Biochemist: The target is an HPt domain-containing protein from an unclassified Sulfurovum, possibly just one domain of it: MQKLIDETEAKAYVFLKEFGFEEDEIVPIVAKGKRDLETTLKNLEQMLSRPEAYSHDQADSILHALKGLLAQMGNKEKAEETEALREHPDRQKMLAWLERSRL

The starting binder is a nanobody, numbered sequentially along its chain: EVQLVESGGGLVQAGGSLRLSCVASGIILNDFLQAWYRQPPGNERDWVATILSDREKYADSVKGRFTVSRDNAKNTLYLQMNSLEPEDTATYYCWDTLYDIWGQGTLVTVSS

The two are predicted to dock like this:
């Protein structure tokens, strides 16, 4: 989702500077993080697309990966939202979260 | 339960060395961003070192003296501290970005 990806990119530039990285080092880190985030969000979307394709274990794994990517790029709020989804797994809540992240 | 436990602190003379450990349980440290911070007595917590994949970054005050590393098999983050100075006296904390959690800290005291 472009909204979440753009928000996370902006946060990553500020966040990574706190850890000693210079802007020329941050650019490739963020580029990789954006691509990984895009891929992981698409995997979540595909897994949630039909009820019969839903797997609790796969959703948990994807949400864990999303949390890591979001947290590493400094989007703490969104990372915590994915953890909350893992604590009480519900396909419909995950879909709603994903839809909010696309807009 | 997710936990970070620091150890390896103690009293050391200036010029000495210590190796701090941070053992993680309930999470896998893997390739996520971790950092060491320190809090000198009566002062704010300061960033010391970062590890992200194969990238390491250091505060200017510790460059060349401290080395951060991670042993994924032991799920442990390390801080090797050489050429210690009295100004390095602090409680040292490890931090993990995935869960935004801190350990309890381990005290390092460097005497002159």
């Amino acid at each position: 989702m472009q909204k979440l990806i753009d928000e996370t990119e902006a946060k990553a530039y500020v966040f990574l500077k706190e850890f000693g990285f210079e802007e020329d080092e941050i650019v490739p880190i963020v580029a990789k993080g954006k691509r990984d985030l895009e891929t992981t969000l698409k995997n979540l979307e595909q897994m949630l697309s039909r009820p019969e394709a839903y797997s609790h274990d796969q959703a948990d794994s994807i949400l864990h990966a999303l949390k890591g990517l979001l947290a590493q790029m400094g989007n703490k709020e969104k990372a915590e939202e994915t953890e909350a989804l893992r604590e009480h797994p519900d396909r419909q809540k995950m879909l709603a979260w994903l839809e909010r992240s696309r807009l | 339960e997710v936990q970070l436990v620091e150890s390896g602190g103690g009293l050391v003379q200036a010029g000495g060395s210590l190796r701090l450990s941070c053992v993680a349980s309930g999470i896998i440290l893997n390739d996520f961003l971790q950092a060491w911070y320190r809090q000198p007595p009566g002062n704010e917590r300061d960033w010391v070192a970062t590890i992200l994949s194969d990238r390491e970054k250091y505060a200017d005050s510790v460059k060349g003296r401290f080395t951060v590393s991670r042993d994924n098999a032991k799920n442990t983050l390390y801080l090797q501290m050489n050429s210690l100075e009295p100004e390095d006296t602090a409680t040292y904390y490890c931090w993990d970005t995935l869960y935004d959690i801190w350990g309890q800290g381990t005290l390092v005291t460097v005497s002159s």

Where do they meet?

Structural biologist: On the target's helical residues F15, L16, E18, F19, I29, H64, K67, G68, A71, Q72 and K76, and loop residues G20 and F21. The nanobody's CDR1, CDR2 and framework gather around F19 and F21, while CDR3 reaches toward K67 and K76. All structures and outcomes here are predictions, not measurements, and real binding may differ.

Biochemist: The first trial changes the binder at R55→L and K57→R in CDR2, and T97→H in CDR3. What happens?

Structural biologist: It is predicted to bind far worse. In the parent sequence, our running best, R55 lies against the target's F21 and I29, K57 forms a salt bridge with E25, and T97 hydrogen-bonds to the A71 backbone. The variant has no reliable placement, so the responsible change is unclear.

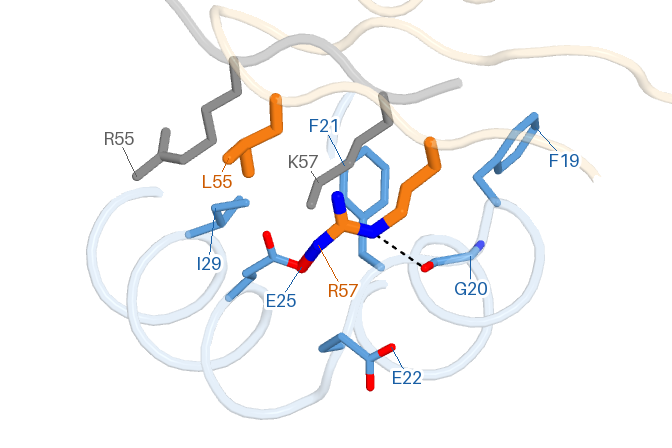
K57→R and R55→L near the target's F21, E25 and I29, with old side chains in gray, new ones in orange and target residues in blue. These views use one predicted model apiece and draw its polar contacts as dashes; the text follows the consensus of the predictions, so the two can differ.

Biochemist: What about R55→T, K57→N and T97→V?

Structural biologist: Predicted binding is about level, so the parent sequence stays. T55 keeps F21 but loses I29. N57 trades the E25 salt bridge for hydrogen bonds to the target's F19 and G20 backbone, and V97 replaces its hydrogen bond with packing against F15, A71 and Q72. Gains and losses may cancel.

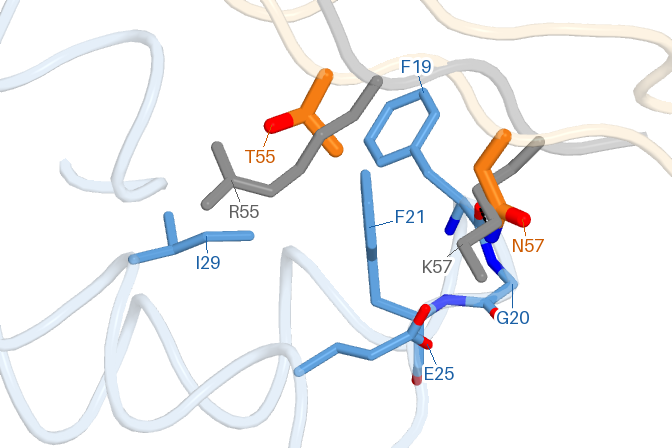
K57→N and R55→T beside the target's F19, G20, F21, E25 and I29.

Biochemist: Next come F32→M in CDR1, with L98→F and Y99→D in CDR3.

Structural biologist: This outperforms in silico and becomes the parent sequence. M32 adds the target's Q72 to its G68 contact. F98 spreads across H64, K67 and G68, where leucine reached only K67; a glycine leaves room for a flat ring against the helix. D99 forms a salt bridge with K67, which tyrosine merely grazed. Any of these could contribute.

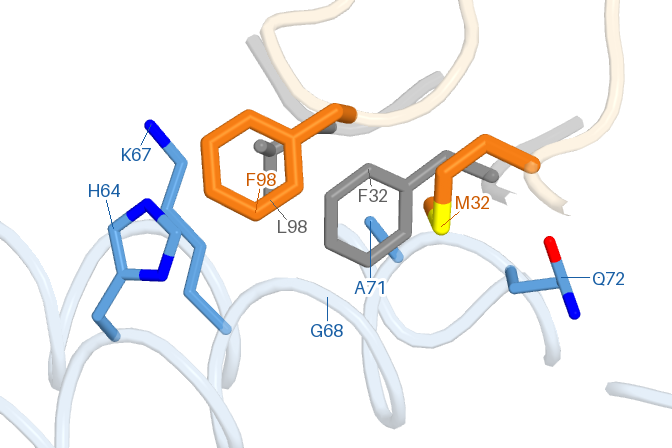
L98→F and F32→M with the target's H64, K67, G68 and Q72.

Biochemist: And A35→R alone, in CDR1?

Structural biologist: That is predicted to destabilize the complex severely, leaving no convincing pose. The binder's A35 sits against the target's F19 ring. A long, charged arginine probably cannot fit into that close, nonpolar spot.

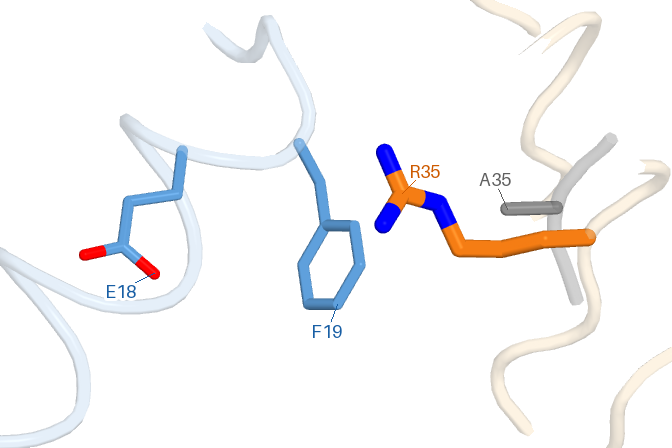
A35→R next to the target's E18 and F19.

Biochemist: How does F98→Y fare?

Structural biologist: It makes little difference in silico, and F98 stays. Tyrosine covers the same target residues and adds hydrogen bonds to H64 and R86, while the binder's M32 loses Q72. The new bonds may only repay the cost of taking those polar groups out of water.

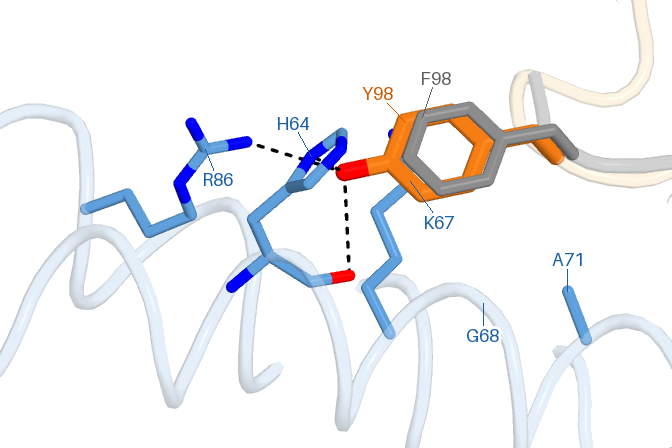
F98→Y among the target's H64, K67, G68 and R86.

Biochemist: Back in CDR2, what does K57→T do?

Structural biologist: It is predicted to stabilize the complex and is carried forward. Threonine still rests on the target's G20 and F21, gives up the E25 salt bridge, and hydrogen-bonds to the F19 backbone. The binder's T50 loses its own bond to that backbone, and M32 loses Q72. A short polar side chain may suit this loop because it is less costly to immobilize than lysine.

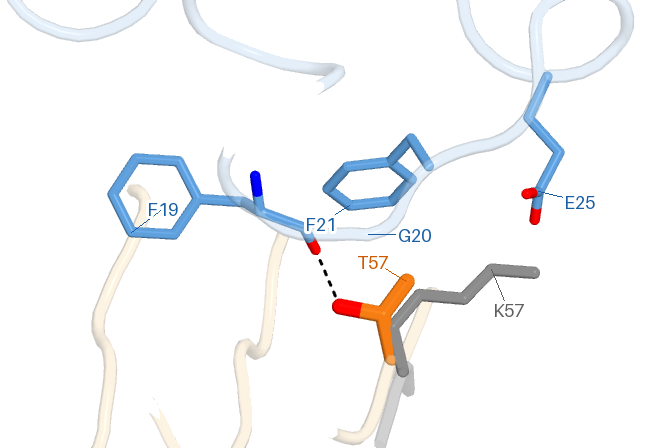
K57→T with the target's F19, G20, F21 and E25.

Biochemist: Now D31→W in CDR1, together with A35→R and T57→I.

Structural biologist: The combination underperforms badly in silico, with no dependable pose. D31 only brushed the target's Q72, and isoleucine lacks the hydroxyl that T57 offers the F19 backbone. But A35→R had this effect alone, so we learn little about its companions.

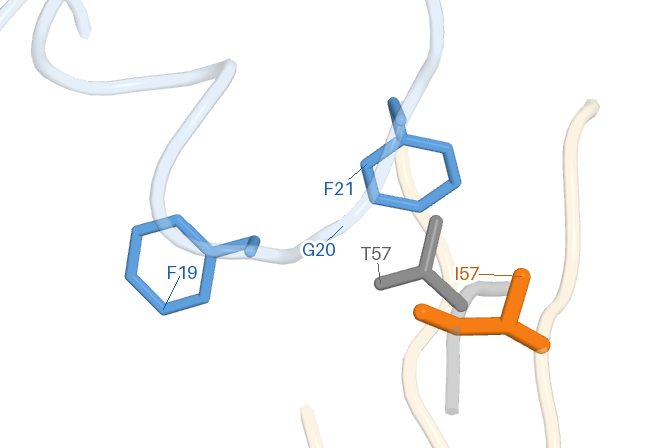
T57→I beside the target's F19, G20 and F21.

Biochemist: What about M32→N, T97→Q and F98→H?

Structural biologist: Predicted binding is much worse. N32 leaves the target's G68 and scarcely reaches Q72. Q97 keeps the A71 backbone bond and packs against F15 and A71, while H98 bonds to the G68 backbone but loses K67. Nearby, the binder's L33 and A35 both lose F19, and L33 loses its backbone bond to Q72. That loosening around F19 may outweigh the new contacts.

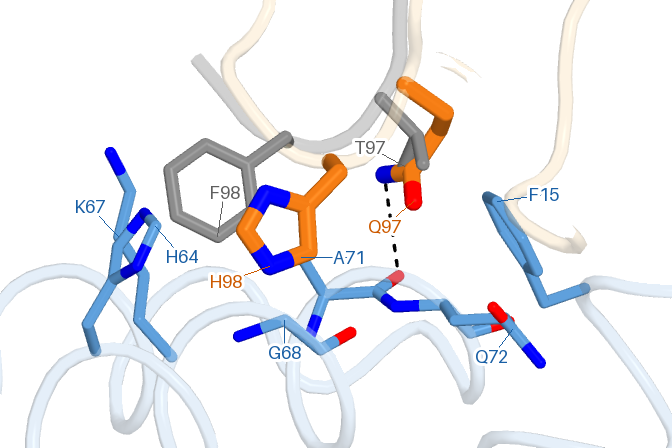
F98→H and T97→Q with the target's F15, H64, K67, G68 and A71.

Biochemist: And T97→N by itself?

Structural biologist: Predicted binding is essentially unchanged, and the change is not kept. Asparagine bonds to the target's A71 backbone as threonine does. The binder's L33 gains F15 but loses its Q72 backbone bond, and A35 loses F19, so contacts shift without a net benefit.

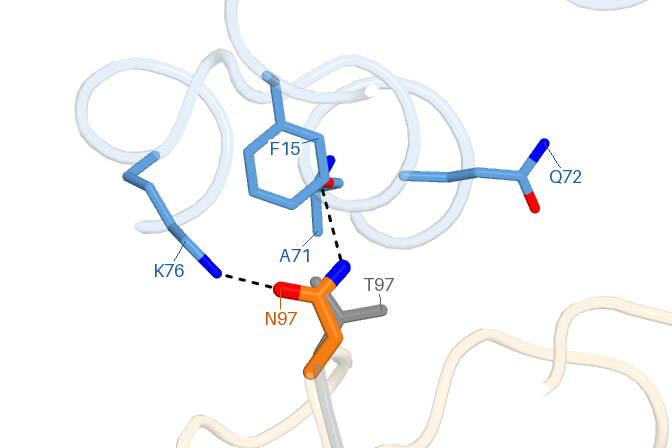
T97→N near the target's F15, A71 and Q72.

Biochemist: The next trial combines D31→N, L33→H and F98→E.

Structural biologist: It is predicted to destabilize the complex greatly, and no pose is trustworthy. Histidine puts a polar ring where L33 meets the target's F19, and glutamate removes the aromatic face covering H64, K67 and G68. Either could be costly, though neither is separated from the other or from D31→N.

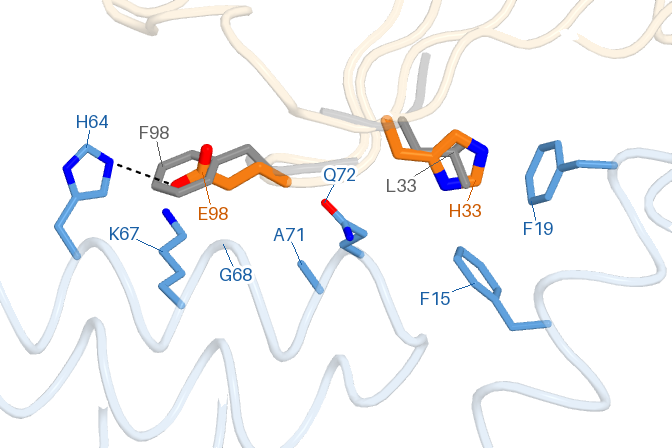
F98→E and L33→H with the target's F19, H64, K67, G68 and Q72.

Biochemist: How about L52→D and T57→V in CDR2, with D100→L in CDR3?

Structural biologist: This is predicted to bind far worse, without a credible placement. L52 lay against the target's F21, I29 and Q72, a largely nonpolar patch ill suited to aspartate. Valine lacks the T57 hydroxyl, and leucine cannot keep the D100 salt bridge with K76. All three are plausible causes.

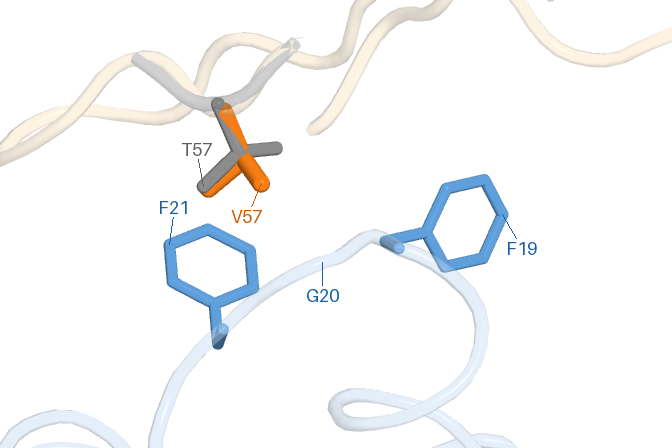
T57→V near the target's F19, G20 and F21, with the variant laid onto the earlier design's pose.

Biochemist: What does L33→F do alone?

Structural biologist: It underperforms in silico, so the parent sequence stands. Leucine contacts the target's F19 and bonds through its backbone to Q72. Phenylalanine reaches F15, L16, F19 and Q72, and the binder's Y37 gains F19, but the backbone bond goes and M32 loses G68. The larger ring may nudge CDR1 out of position in this setting.

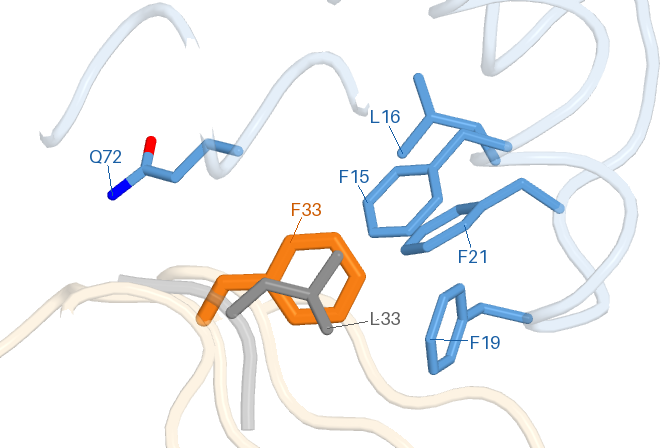
L33→F among the target's F15, L16, F19 and Q72.

Biochemist: And L33→Y?

Structural biologist: Tyrosine is predicted to bind much worse than the parent's leucine, and unlike phenylalanine it yields no confident placement. Its hydroxyl may be too bulky or too polar for the space by the target's F15, L16 and F19.

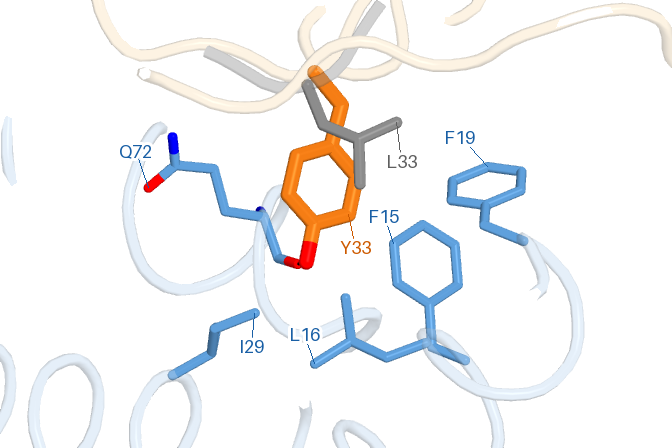
L33→Y with the target's F15, L16, F19, I29 and Q72.

Biochemist: Then L33→F and T97→N together, plus E56→T in CDR2?

Structural biologist: That is predicted to stabilize the complex, and all three changes enter the parent sequence. F33 again contacts the target's F15, L16, F19 and Q72, and M32 again loses G68. N97 now packs against A71 and bonds to the backbone of both A71 and Q72, perhaps making up for the Q72 bond that position 33 gives up. Since L33→F alone underperformed and T97→N was neutral, they may cooperate. Position 56 has no lasting target contact before or after, but E56→T could still contribute indirectly.

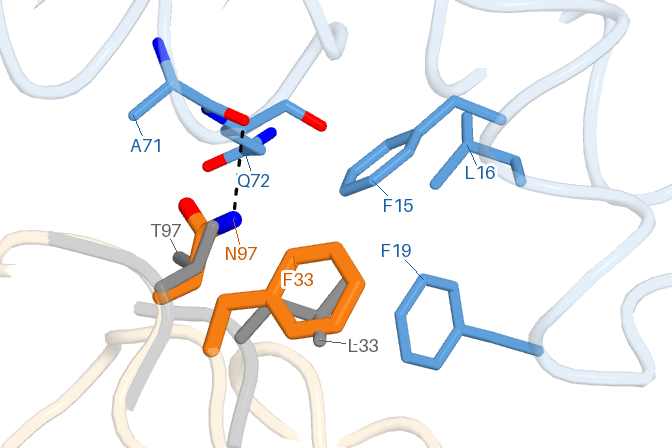
L33→F and T97→N with the target's F15, L16, F19, A71 and Q72.

Biochemist: What follows from R55→G, D99→Y and D100→L?

Structural biologist: A large drop in predicted binding, and no reliable pose. Glycine removes the side chain that lay on the target's F21 and I29. The other changes remove the acidic partners of K67 and K76. Both ends of the interface stand to lose, so blame cannot be assigned.

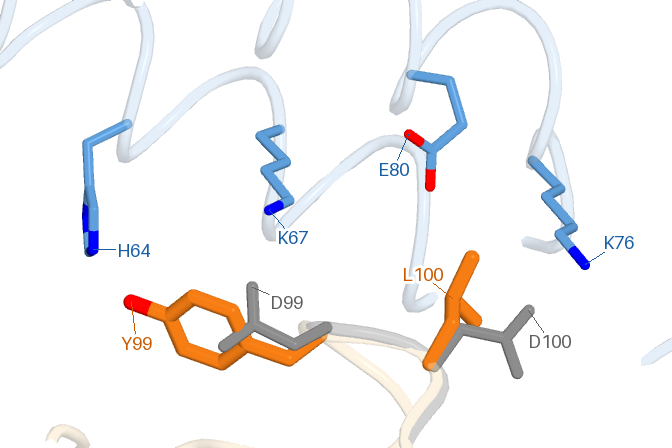
D100→L and D99→Y near the target's H64, K67 and K76, with the variant laid onto the earlier design's pose.

Biochemist: And T50→R in CDR2, with F98→V and D100→S?

Structural biologist: It underperforms heavily in silico and cannot be placed with confidence. T50 nestles against the target's F19 and F21 and bonds to the F19 backbone, where arginine probably lacks room. Valine offers less surface than F98, and serine has no charge to pair with K76. Their effects cannot be separated.

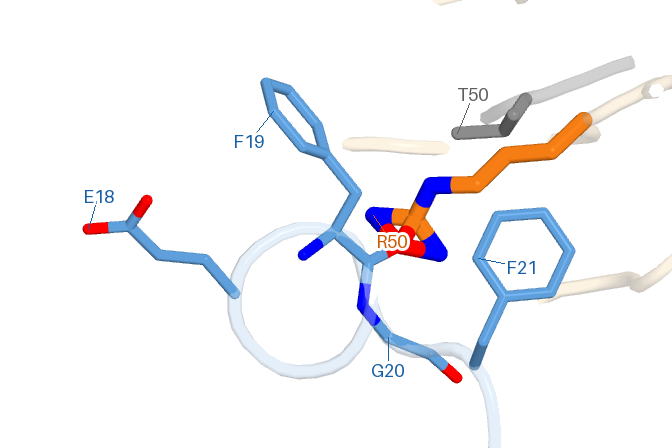
T50→R beside the target's E18, F19, G20 and F21.

Biochemist: What about D54→G and R55→L in CDR2, with D99→Y?

Structural biologist: The variant is predicted to bind far worse, although it keeps a pose. Position 54 has no steady target contact either way, and L55 meets F21 and I29 just as arginine does. Y99 loses the K67 salt bridge and only skims H64 and K67. That is the clearest loss, though glycine might also loosen CDR2.

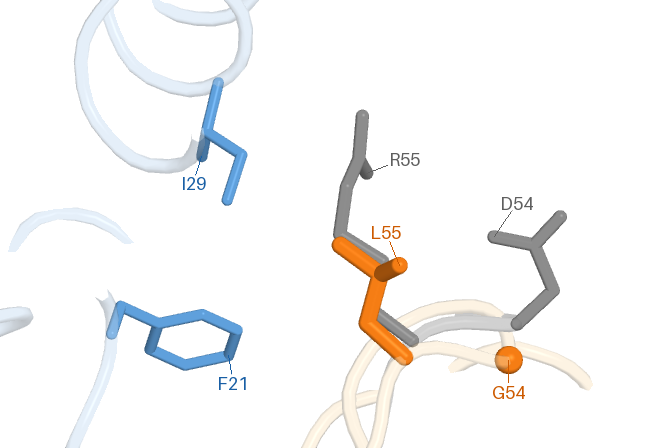
R55→L and D54→G near the target's F21 and I29.

Biochemist: Which design comes out best overall?

Structural biologist: The one carrying F32→M, L33→F, E56→T, K57→T, T97→N, L98→F and Y99→D. It far outperforms the start in silico, with a confidently predicted interface: EVQLVESGGGLVQAGGSLRLSCVASGIILNDMFQAWYRQPPGNERDWVATILSDRTTYADSVKGRFTVSRDNAKNTLYLQMNSLEPEDTATYYCWDNFDDIWGQGTLVTVSS

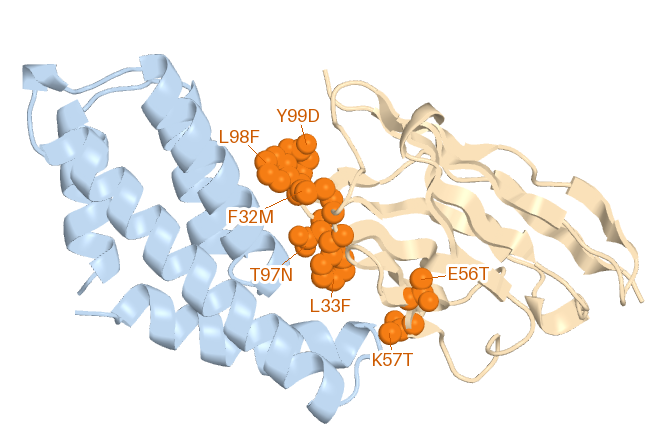
The whole final complex, with the target in pale blue, the binder in pale orange and side chains that differ from the start as orange spheres.

Biochemist: So what does this target want from a binder?

Structural biologist: The predictions favor a snug, mostly nonpolar cradle for the target's F19 and F21, built from the binder's F33, A35, W47, T50, L52 and W95, with R55 lying across F21 and I29. They favor short polar side chains that bond to exposed target backbone: threonines at binder positions 50 and 57 for F19, and asparagine at 97 for A71 and Q72. F33 is favored only alongside N97 and T56.

In CDR3, they favor phenylalanine or tyrosine at 98 over the target's H64, K67 and G68, and aspartates at 99 and 100 facing K67 and K76, though neither aspartate is tested alone. The clearest things to avoid are arginine at 35 and tyrosine at 33. Combinations that put charge into the cradle or remove those aspartates also fare poorly in silico, and extra contacts alone do not ensure better predicted binding.